The target is a response regulator receiver domain-containing protein from Algoriphagus, possibly represented here by a single domain. Its site is a largely hydrophobic helical face bordered by loops with charged residues.

Target sequence: MVKRPLIYIIDDDQIVLLLHKLQVTKQQLSEQLLVFSDPKIALESILSLPNENQRLLIFLDINMPEMNGWEFLELLEKQNLHVDIKVILVTSSLSISDKKKATESDLVIDFWEKPMEPVNVIQLKDQLGDWLLGK

Starting 72-residue minibinder: HEEEEPEEDVEEIREALRDLFREYVRALKENGERADADAFFDAYEDILEEKGDDPRFLRVFYEVYLDIIAEQ

Predicted starting complex, target first:
């Protein structure tokens, strides 16, 4: 089997998780997809991944109770993992301050408004190209 | 007229969903239940999966869902 990136969808809203799972699956972005309503559980899952030759694409909500998306990113960046991680921030409202803050993270490659749209995923596939194919 | 412009079809879907969600929320409240994401997931998961390849429906569903839960 070709080894492709693992995909995580992290959002505390079950409707959002379903909508985004459907979109990711529809566009065949994923062979390995996990959804998490709790960012702490998602972080624990990432920490258990092998530290070699693993690619991870994360669709991350910002506004979550207890641990927001910014706190999740900060914790993730401190881990010094050897996993190749790319993050798409997905939020209910695009704000200038959030967009500026997103550009300060080396992991974040884009910033989308909910819900994820087919055009977003199609453009992402084109942008990432061989990275998504495990090449 | 059955051949409508796409924007008019979207607005018809939006108004139909708004009416549907308001009735559902009213029923939830009458039973002492919360109108939250879990309630909507339980009620509409099958419809969302059935229409999962129609991005206009999914977008309008989410927009109306957000409006309704913000009213609560």
């Amino acid at each position: 089997m070709v080894k492709r990136p693992l995909i995580y969808i992290i959002d505390d809203d079950q409707i959002v998780l379903l909508l985004h799972k459907l979109q990711v699956t529809k566009q065949q972005l994923s062979e390995q997809l996990l959804v998490f309503s709790d960012p702490k559980i998602a972080l624990e899952s990432i920490l258990s991944l092998p530290n070699e030759n693993q690619r991870l694409l994360i669709f991350l909500d910002i506004n979550m109770p207890e641990m927001n998306g910014w706190e999740f990113l900060e914790l993730l960046e401190k881990q010094n993992l050897h996993v190749d991680i790319k993050v798409i921030l997905v939020t209910s409202s695009l704000s200038i301050s959030d967009k500026k803050k997103a550009t300060e993270s080396d992991l974040v490659i884009d910033f989308w408004e909910k819900p994820m749209e087919p055009v977003n995923v199609i453009q992402l596939k084109d942008q990432l190209g061989d990275w998504l194919l495990g090449k | 007229h059955e051949e409508e412009e796409p924007e008019e079809d979207v607005e018809e879907i939006r108004e139909a969903l708004r009416d549907l969600f308001r009735e559902y929320v009213r029923a939830l409240k009458e039973n002492g239940e919360r109108a939250d994401a879990d309630a909507f997931f339980d009620a509409y998961e099958d419809i969302l999966e059935e229409k999962g390849d129609d991005p206009r429906f999914l977008r309008v569903f989410y927009e109306v869902y957000l409006d309704i839960i913000a009213e609560q």

The binder's second and third helices cover target Ile15, Val16, Leu18 and Leu19. All structures and effects on binding are computed estimates that have not been tested experimentally. Each trial mutates the parent, the best design so far, and only variants that outrank it are carried forward.

Trial 1 changes Asp38 to Gln and Phe40 to Met in the second helix, where Asp38 grazes target Gln14 and Phe40 rests on target Ile15. The variant ranks lower than the parent. It has no reliable modeled pose, but methionine may cover Ile15 less well than a flat ring.

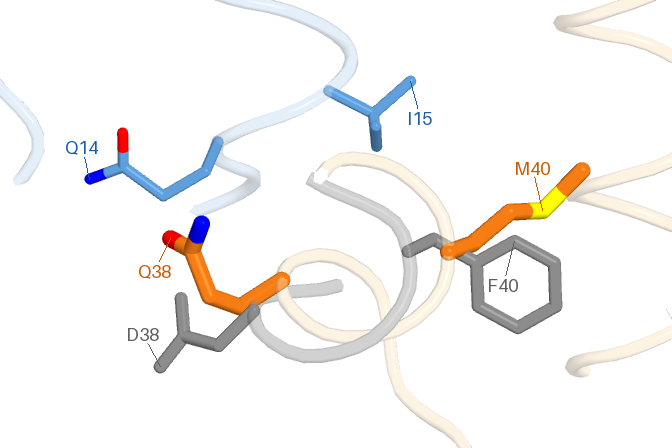
Asp38 to Gln and Phe40 to Met near target Gln14 and Ile15, overlaid on the parent's pose, with old side chains gray, new ones orange and target residues blue. Here and below, any dashes link polar atoms that lie close in one sampled model; some don't hold up in repeat predictions, and the text doesn't count them.

Trial 2 mutates Leu48 to Pro and Tyr65 to Leu. Second-helix Leu48 contacts target Leu18, while third-helix Tyr65 lies against target Asp13 and Ile15 and hydrogen-bonds to the aspartate. Predicted affinity decreases sharply. The binder cannot be placed confidently; proline probably disturbs the helix, and leucine cannot supply the hydrogen bond.

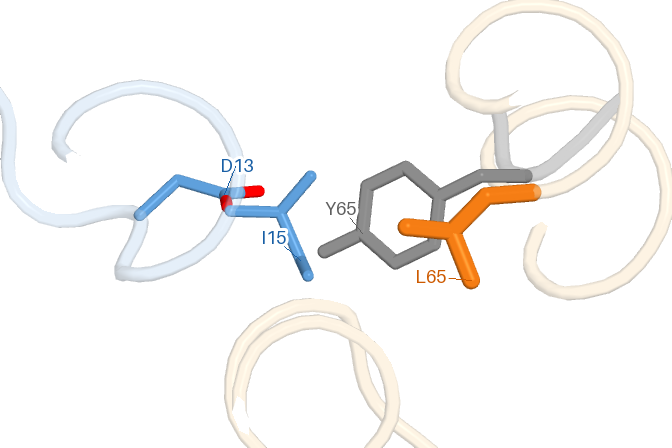
Tyr65 to Leu near target Asp13 and Ile15, overlaid on the parent's pose.

In trial 3, Asp38 to Asn accompanies Arg59 to Tyr in the third helix. Asp38 only brushes target Gln14, as Arg59 does target Pro115 and Glu117. The variant is expected to be a much weaker binder. Its pose is uncertain, and such light contacts do not explain the loss.

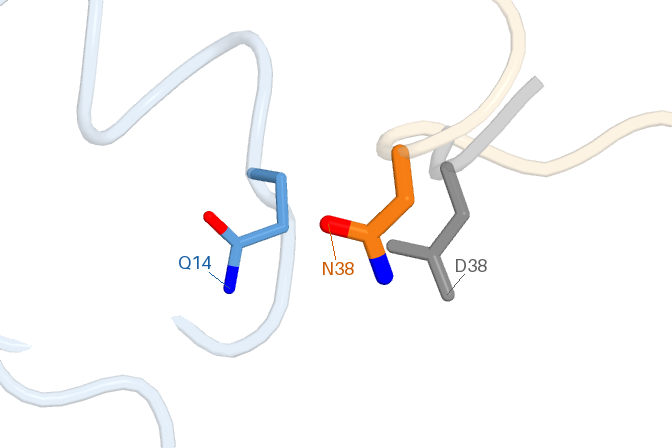
Asp38 to Asn beside target Gln14, overlaid on the parent's pose.

Trial 4 changes Pro55 to Ile and Leu58 to Tyr, at third-helix positions that meet target Pro118 and Leu19, respectively. The pair is predicted to destabilize the complex. No dependable pose emerges, perhaps because the larger side chains crowd this end of the site.

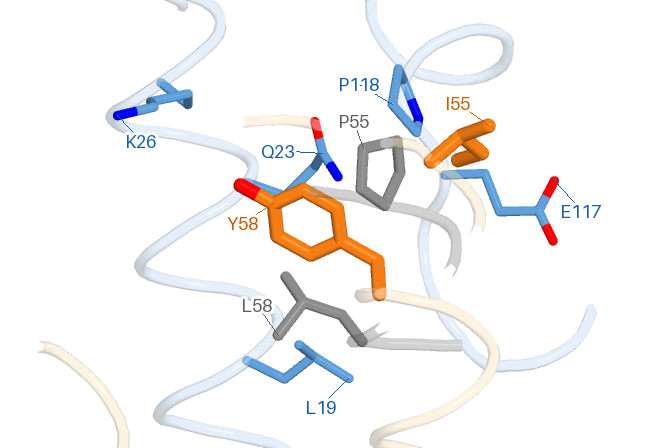
Pro55 to Ile and Leu58 to Tyr near target Leu19, Gln23 and Pro118.

Trial 5 combines Phe41 to Val with Tyr65 to Ser, replacing a second-helix ring on target Leu18 and the tyrosine on target Asp13 and Ile15. Predicted affinity decreases. The new contacts are unresolved, though serine is probably too short to reach Asp13 as tyrosine does.

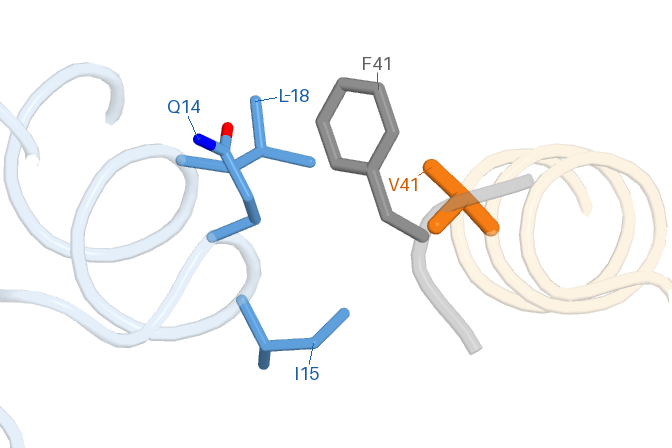
Phe41 to Val near target Gln14, Ile15 and Leu18, overlaid on the parent's pose.

Trial 6 mutates Phe61 to Tyr and Tyr62 to Met in the third helix. Phe61 touches target Ile15, and Tyr62 spans target Val16, Leu19, Lys114 and Pro115. This design ranks far lower. It lacks a trustworthy pose; burying a hydroxyl near Ile15 and losing the broad ring at 62 could each be costly.

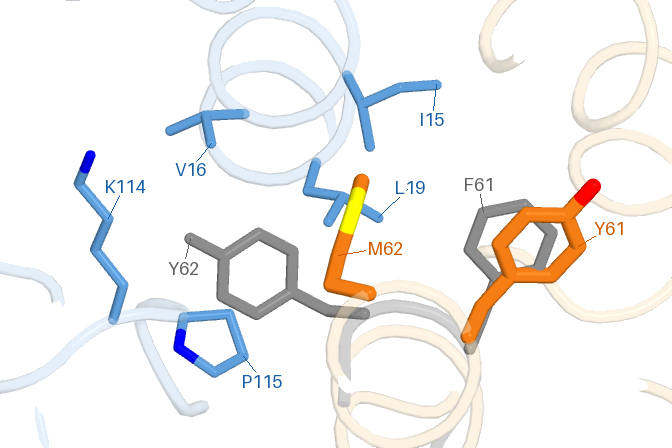
Phe61 to Tyr and Tyr62 to Met near target Ile15, Val16 and Pro115, overlaid on the parent's pose.

Trial 7 pairs Phe40 to Met with Tyr65 to Thr. Both original rings contact target Ile15, and Tyr65 also bonds to target Asp13. The mutations are expected to reduce affinity greatly. Placement is uncertain, but removing two rings plausibly leaves Ile15 poorly enclosed.

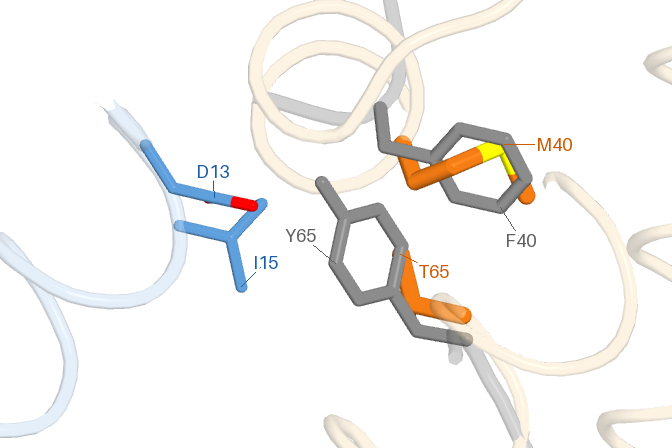
Phe40 to Met and Tyr65 to Thr near target Asp13 and Ile15, overlaid on the parent's pose.

Trial 8 changes Glu45 to Lys and Pro55 to Lys. Second-helix Glu45 lies against target Leu18, and Pro55 against target Pro118. A weaker binder is expected. With no reliable pose, one possibility is that a long, charged lysine suits the nonpolar Pro118 contact poorly.

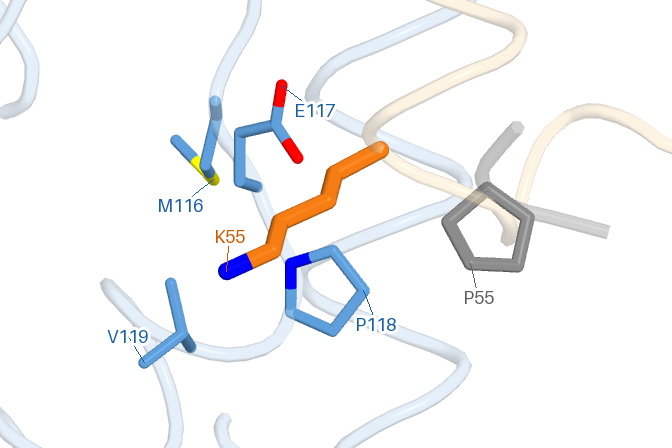
Pro55 to Lys near target Glu117 and Pro118, overlaid on the parent's pose.

Trial 9 mutates Ala37 to Ser and Glu45 to Arg in the second helix. Ala37 skims target Asp13, Gln14 and Ile15, while Glu45 contacts target Leu18. Predicted affinity increases greatly, and this variant becomes the parent. Ser37 settles against Asp13 and Gln14 and hydrogen-bonds to the Gln14 backbone, whereas Arg45 only grazes Leu18. The small hydroxyl may anchor this edge of the interface, although neither mutation is tested alone.

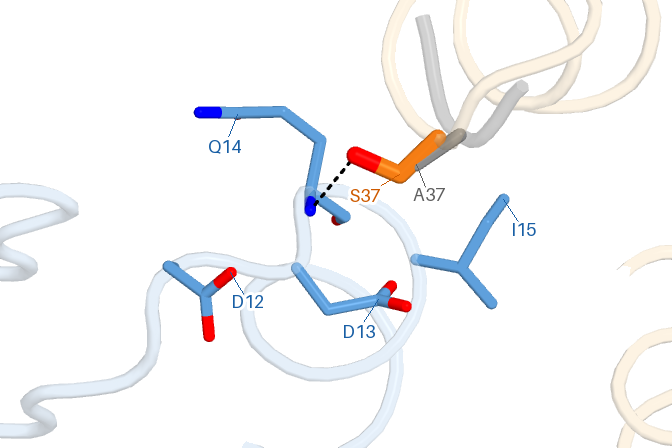
Ala37 to Ser near target Asp13, Gln14 and Ile15.

Trial 10 combines Phe21 to Leu with Tyr65 to Ser. First-helix Phe21 has no consistent target contact; Tyr65 engages target Asp13 and Ile15. The variant ranks far below the parent. The binder shifts, bringing Leu21, Tyr24 and Val25 onto Ile15, which Ser65 also touches. These contacts apparently cannot replace the lost hydrogen bonds from positions 37 and 65.

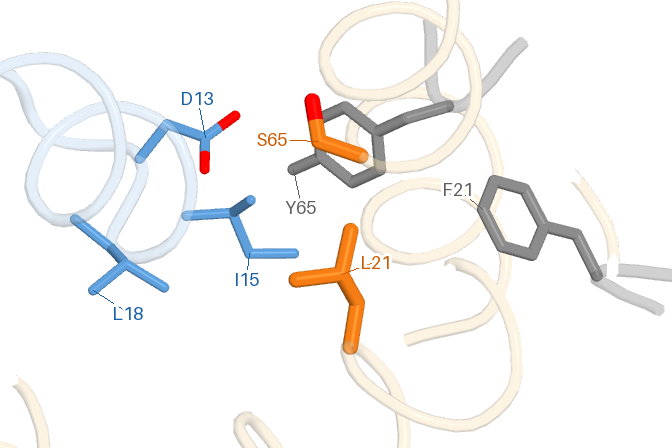
Phe21 to Leu and Tyr65 to Ser near target Asp13, Ile15 and Leu18.

Trial 11 changes Phe41 to His and Tyr65 to Phe. In this parent, Phe41 meets target Gln14 and Leu18, and Tyr65 still bonds to target Asp13. The pair is predicted to destabilize the complex severely. The pose is unresolved; the missing hydroxyl at 65 or the more polar ring at 41 could be responsible.

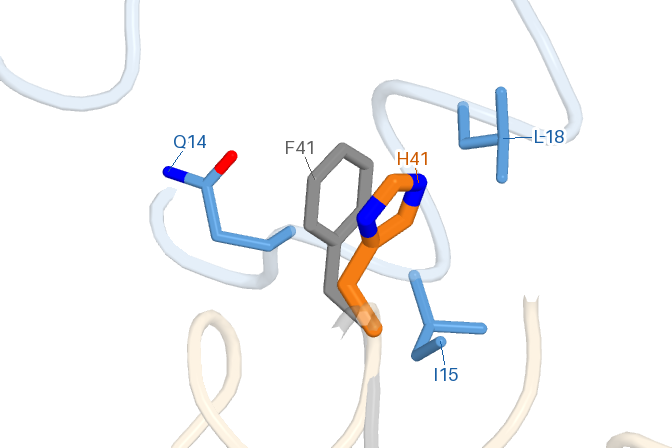
Phe41 to His near target Gln14, Ile15 and Leu18, overlaid on the parent's pose.

Trial 12 mutates Phe40 to Glu and Leu48 to Val. Phe40 covers target Ile15, and Leu48 reaches target Leu18 and Leu19. A far weaker binder is expected. No confident placement results, plausibly because glutamate brings charge to a hydrophobic patch while valine shortens the reach toward the leucines.

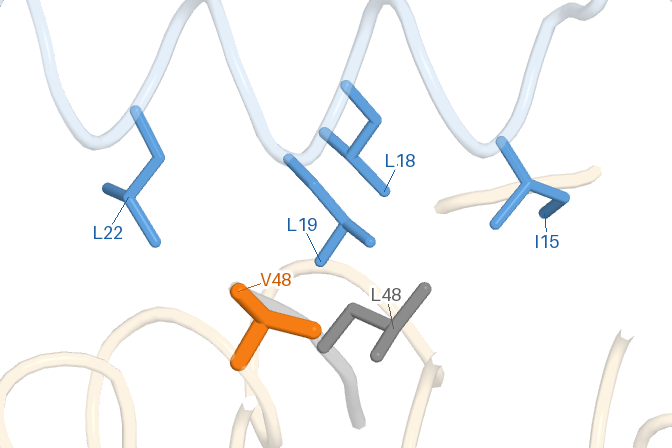
Leu48 to Val near target Leu18, Leu19 and Leu22.

Trial 13 changes Phe41 to Thr and Arg59 to Thr. Phe41 rests on target Gln14 and Leu18, and Arg59 now forms a salt bridge with target Glu117. Predicted affinity decreases steeply. In a shifted pose, both threonines make only glancing contacts and Ser37 leaves target Asp13 and Gln14. Losing polar anchors at both edges likely contributes.

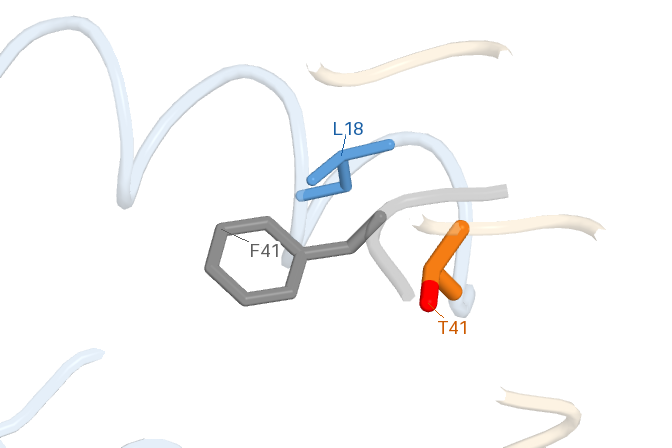
Phe41 to Thr beside target Leu18, with the parent overlaid on the new pose.

Trial 14 pairs Ser37 to Lys with Tyr62 to Trp. Ser37 bonds to the target's Gln14 backbone, and Tyr62 contacts target Val16, Leu19, Lys114 and Pro115. Together they are expected to reduce affinity substantially. Trp62 keeps those partners and Lys37 forms a salt bridge with target Asp12, but the backbone bond disappears and Phe40 leaves target Ile15. The larger residues may prevent a close fit.

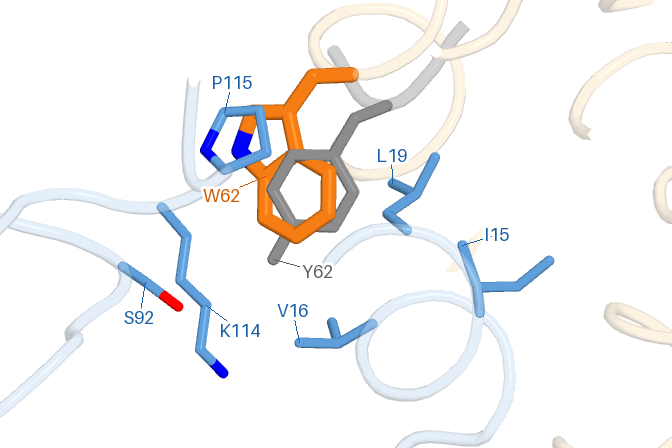
Tyr62 to Trp among target Val16, Leu19, Lys114 and Pro115.

Trial 15 mutates Leu48 to Ile and Tyr62 to His. Leu48 contacts target Leu18 and Leu19, while Tyr62 bridges that target helix and the Lys114–Pro115 loop. The design ranks lower. Ile48 retains both leucines, and His62 trades Lys114 for target His20. The cost may be indirect, since Ser37 loses its hydrogen bond and Phe61 leaves target Ile15.

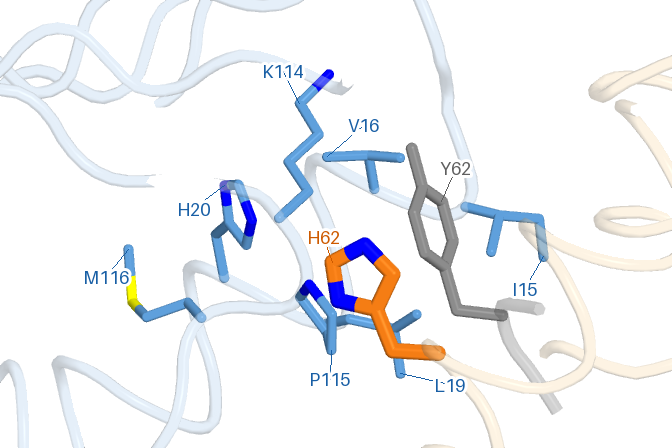
Tyr62 to His among target Val16, Leu19, His20 and Pro115.

Trial 16 combines Phe41 to Tyr with Tyr65 to Leu, replacing one ring on target Gln14 and Leu18 and another on target Asp13 and Ile15. Predicted affinity decreases greatly. The binder's position is uncertain, but leucine's inability to hydrogen-bond with Asp13 again offers an explanation.

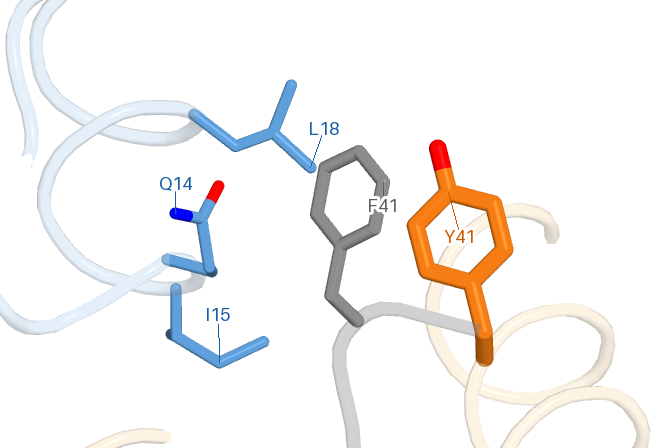
Phe41 to Tyr near target Gln14, Ile15 and Leu18, overlaid on the parent's pose.

Trial 17 changes Phe41 to Val and Pro55 to Ala. Phe41 touches target Gln14 and Leu18, and Pro55 touches target Pro118. The mutations are expected to enhance affinity, and both are kept. Val41 lies against target Gln14 and Ile15, and Ala55 retains Pro118. Elsewhere, binder Glu49 reaches target Leu22 and Tyr62 hydrogen-bonds to target Ser92. Smaller side chains may let the helices seat better, which suggests, without proving, that Tyr65 to Ser drives the loss in trial 5.

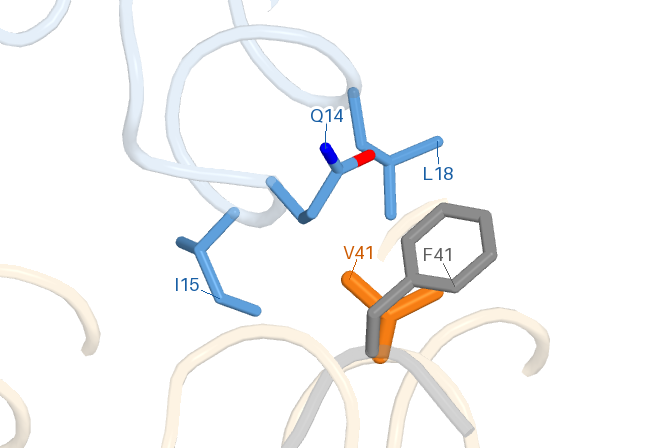
Phe41 to Val near target Gln14, Ile15 and Leu18.

The best design carries Ala37 to Ser, Phe41 to Val, Glu45 to Arg and Pro55 to Ala. It ranks far higher than the start, with a confidently modeled interface.

Final sequence: HEEEEPEEDVEEIREALRDLFREYVRALKENGERADSDAFVDAYRDILEEKGDDARFLRVFYEVYLDIIAEQ

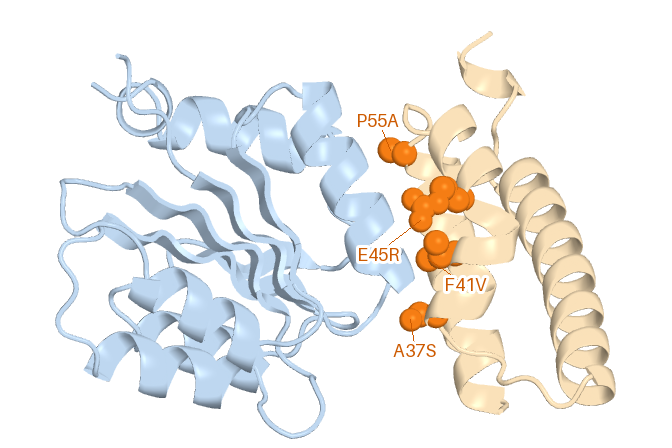
The final complex, with the target pale blue, the binder pale orange and side chains that differ from the start as orange spheres.

The predictions favor a hydrophobic center, with binder Phe40 and Phe61 on target Ile15, Leu48 on target Leu18 and Leu19, and Leu58 on Leu19. Around it they favor precise polar contacts: Ser37 to the target's Gln14 backbone, Tyr65 to target Asp13, Tyr62 to target Ser92, and salt bridges from Arg59 and Asp53 to target Glu117 and Lys26. Compact nonpolar residues suit binder positions 41 and 55.

The predictions disfavor variants that replace either tyrosine or Phe40, put proline at 48, or add bulk at 37 or 55, and extra contacts do not compensate when the Ser37 hydrogen bond is lost. Because every trial changes two residues, these single-position preferences remain inferences.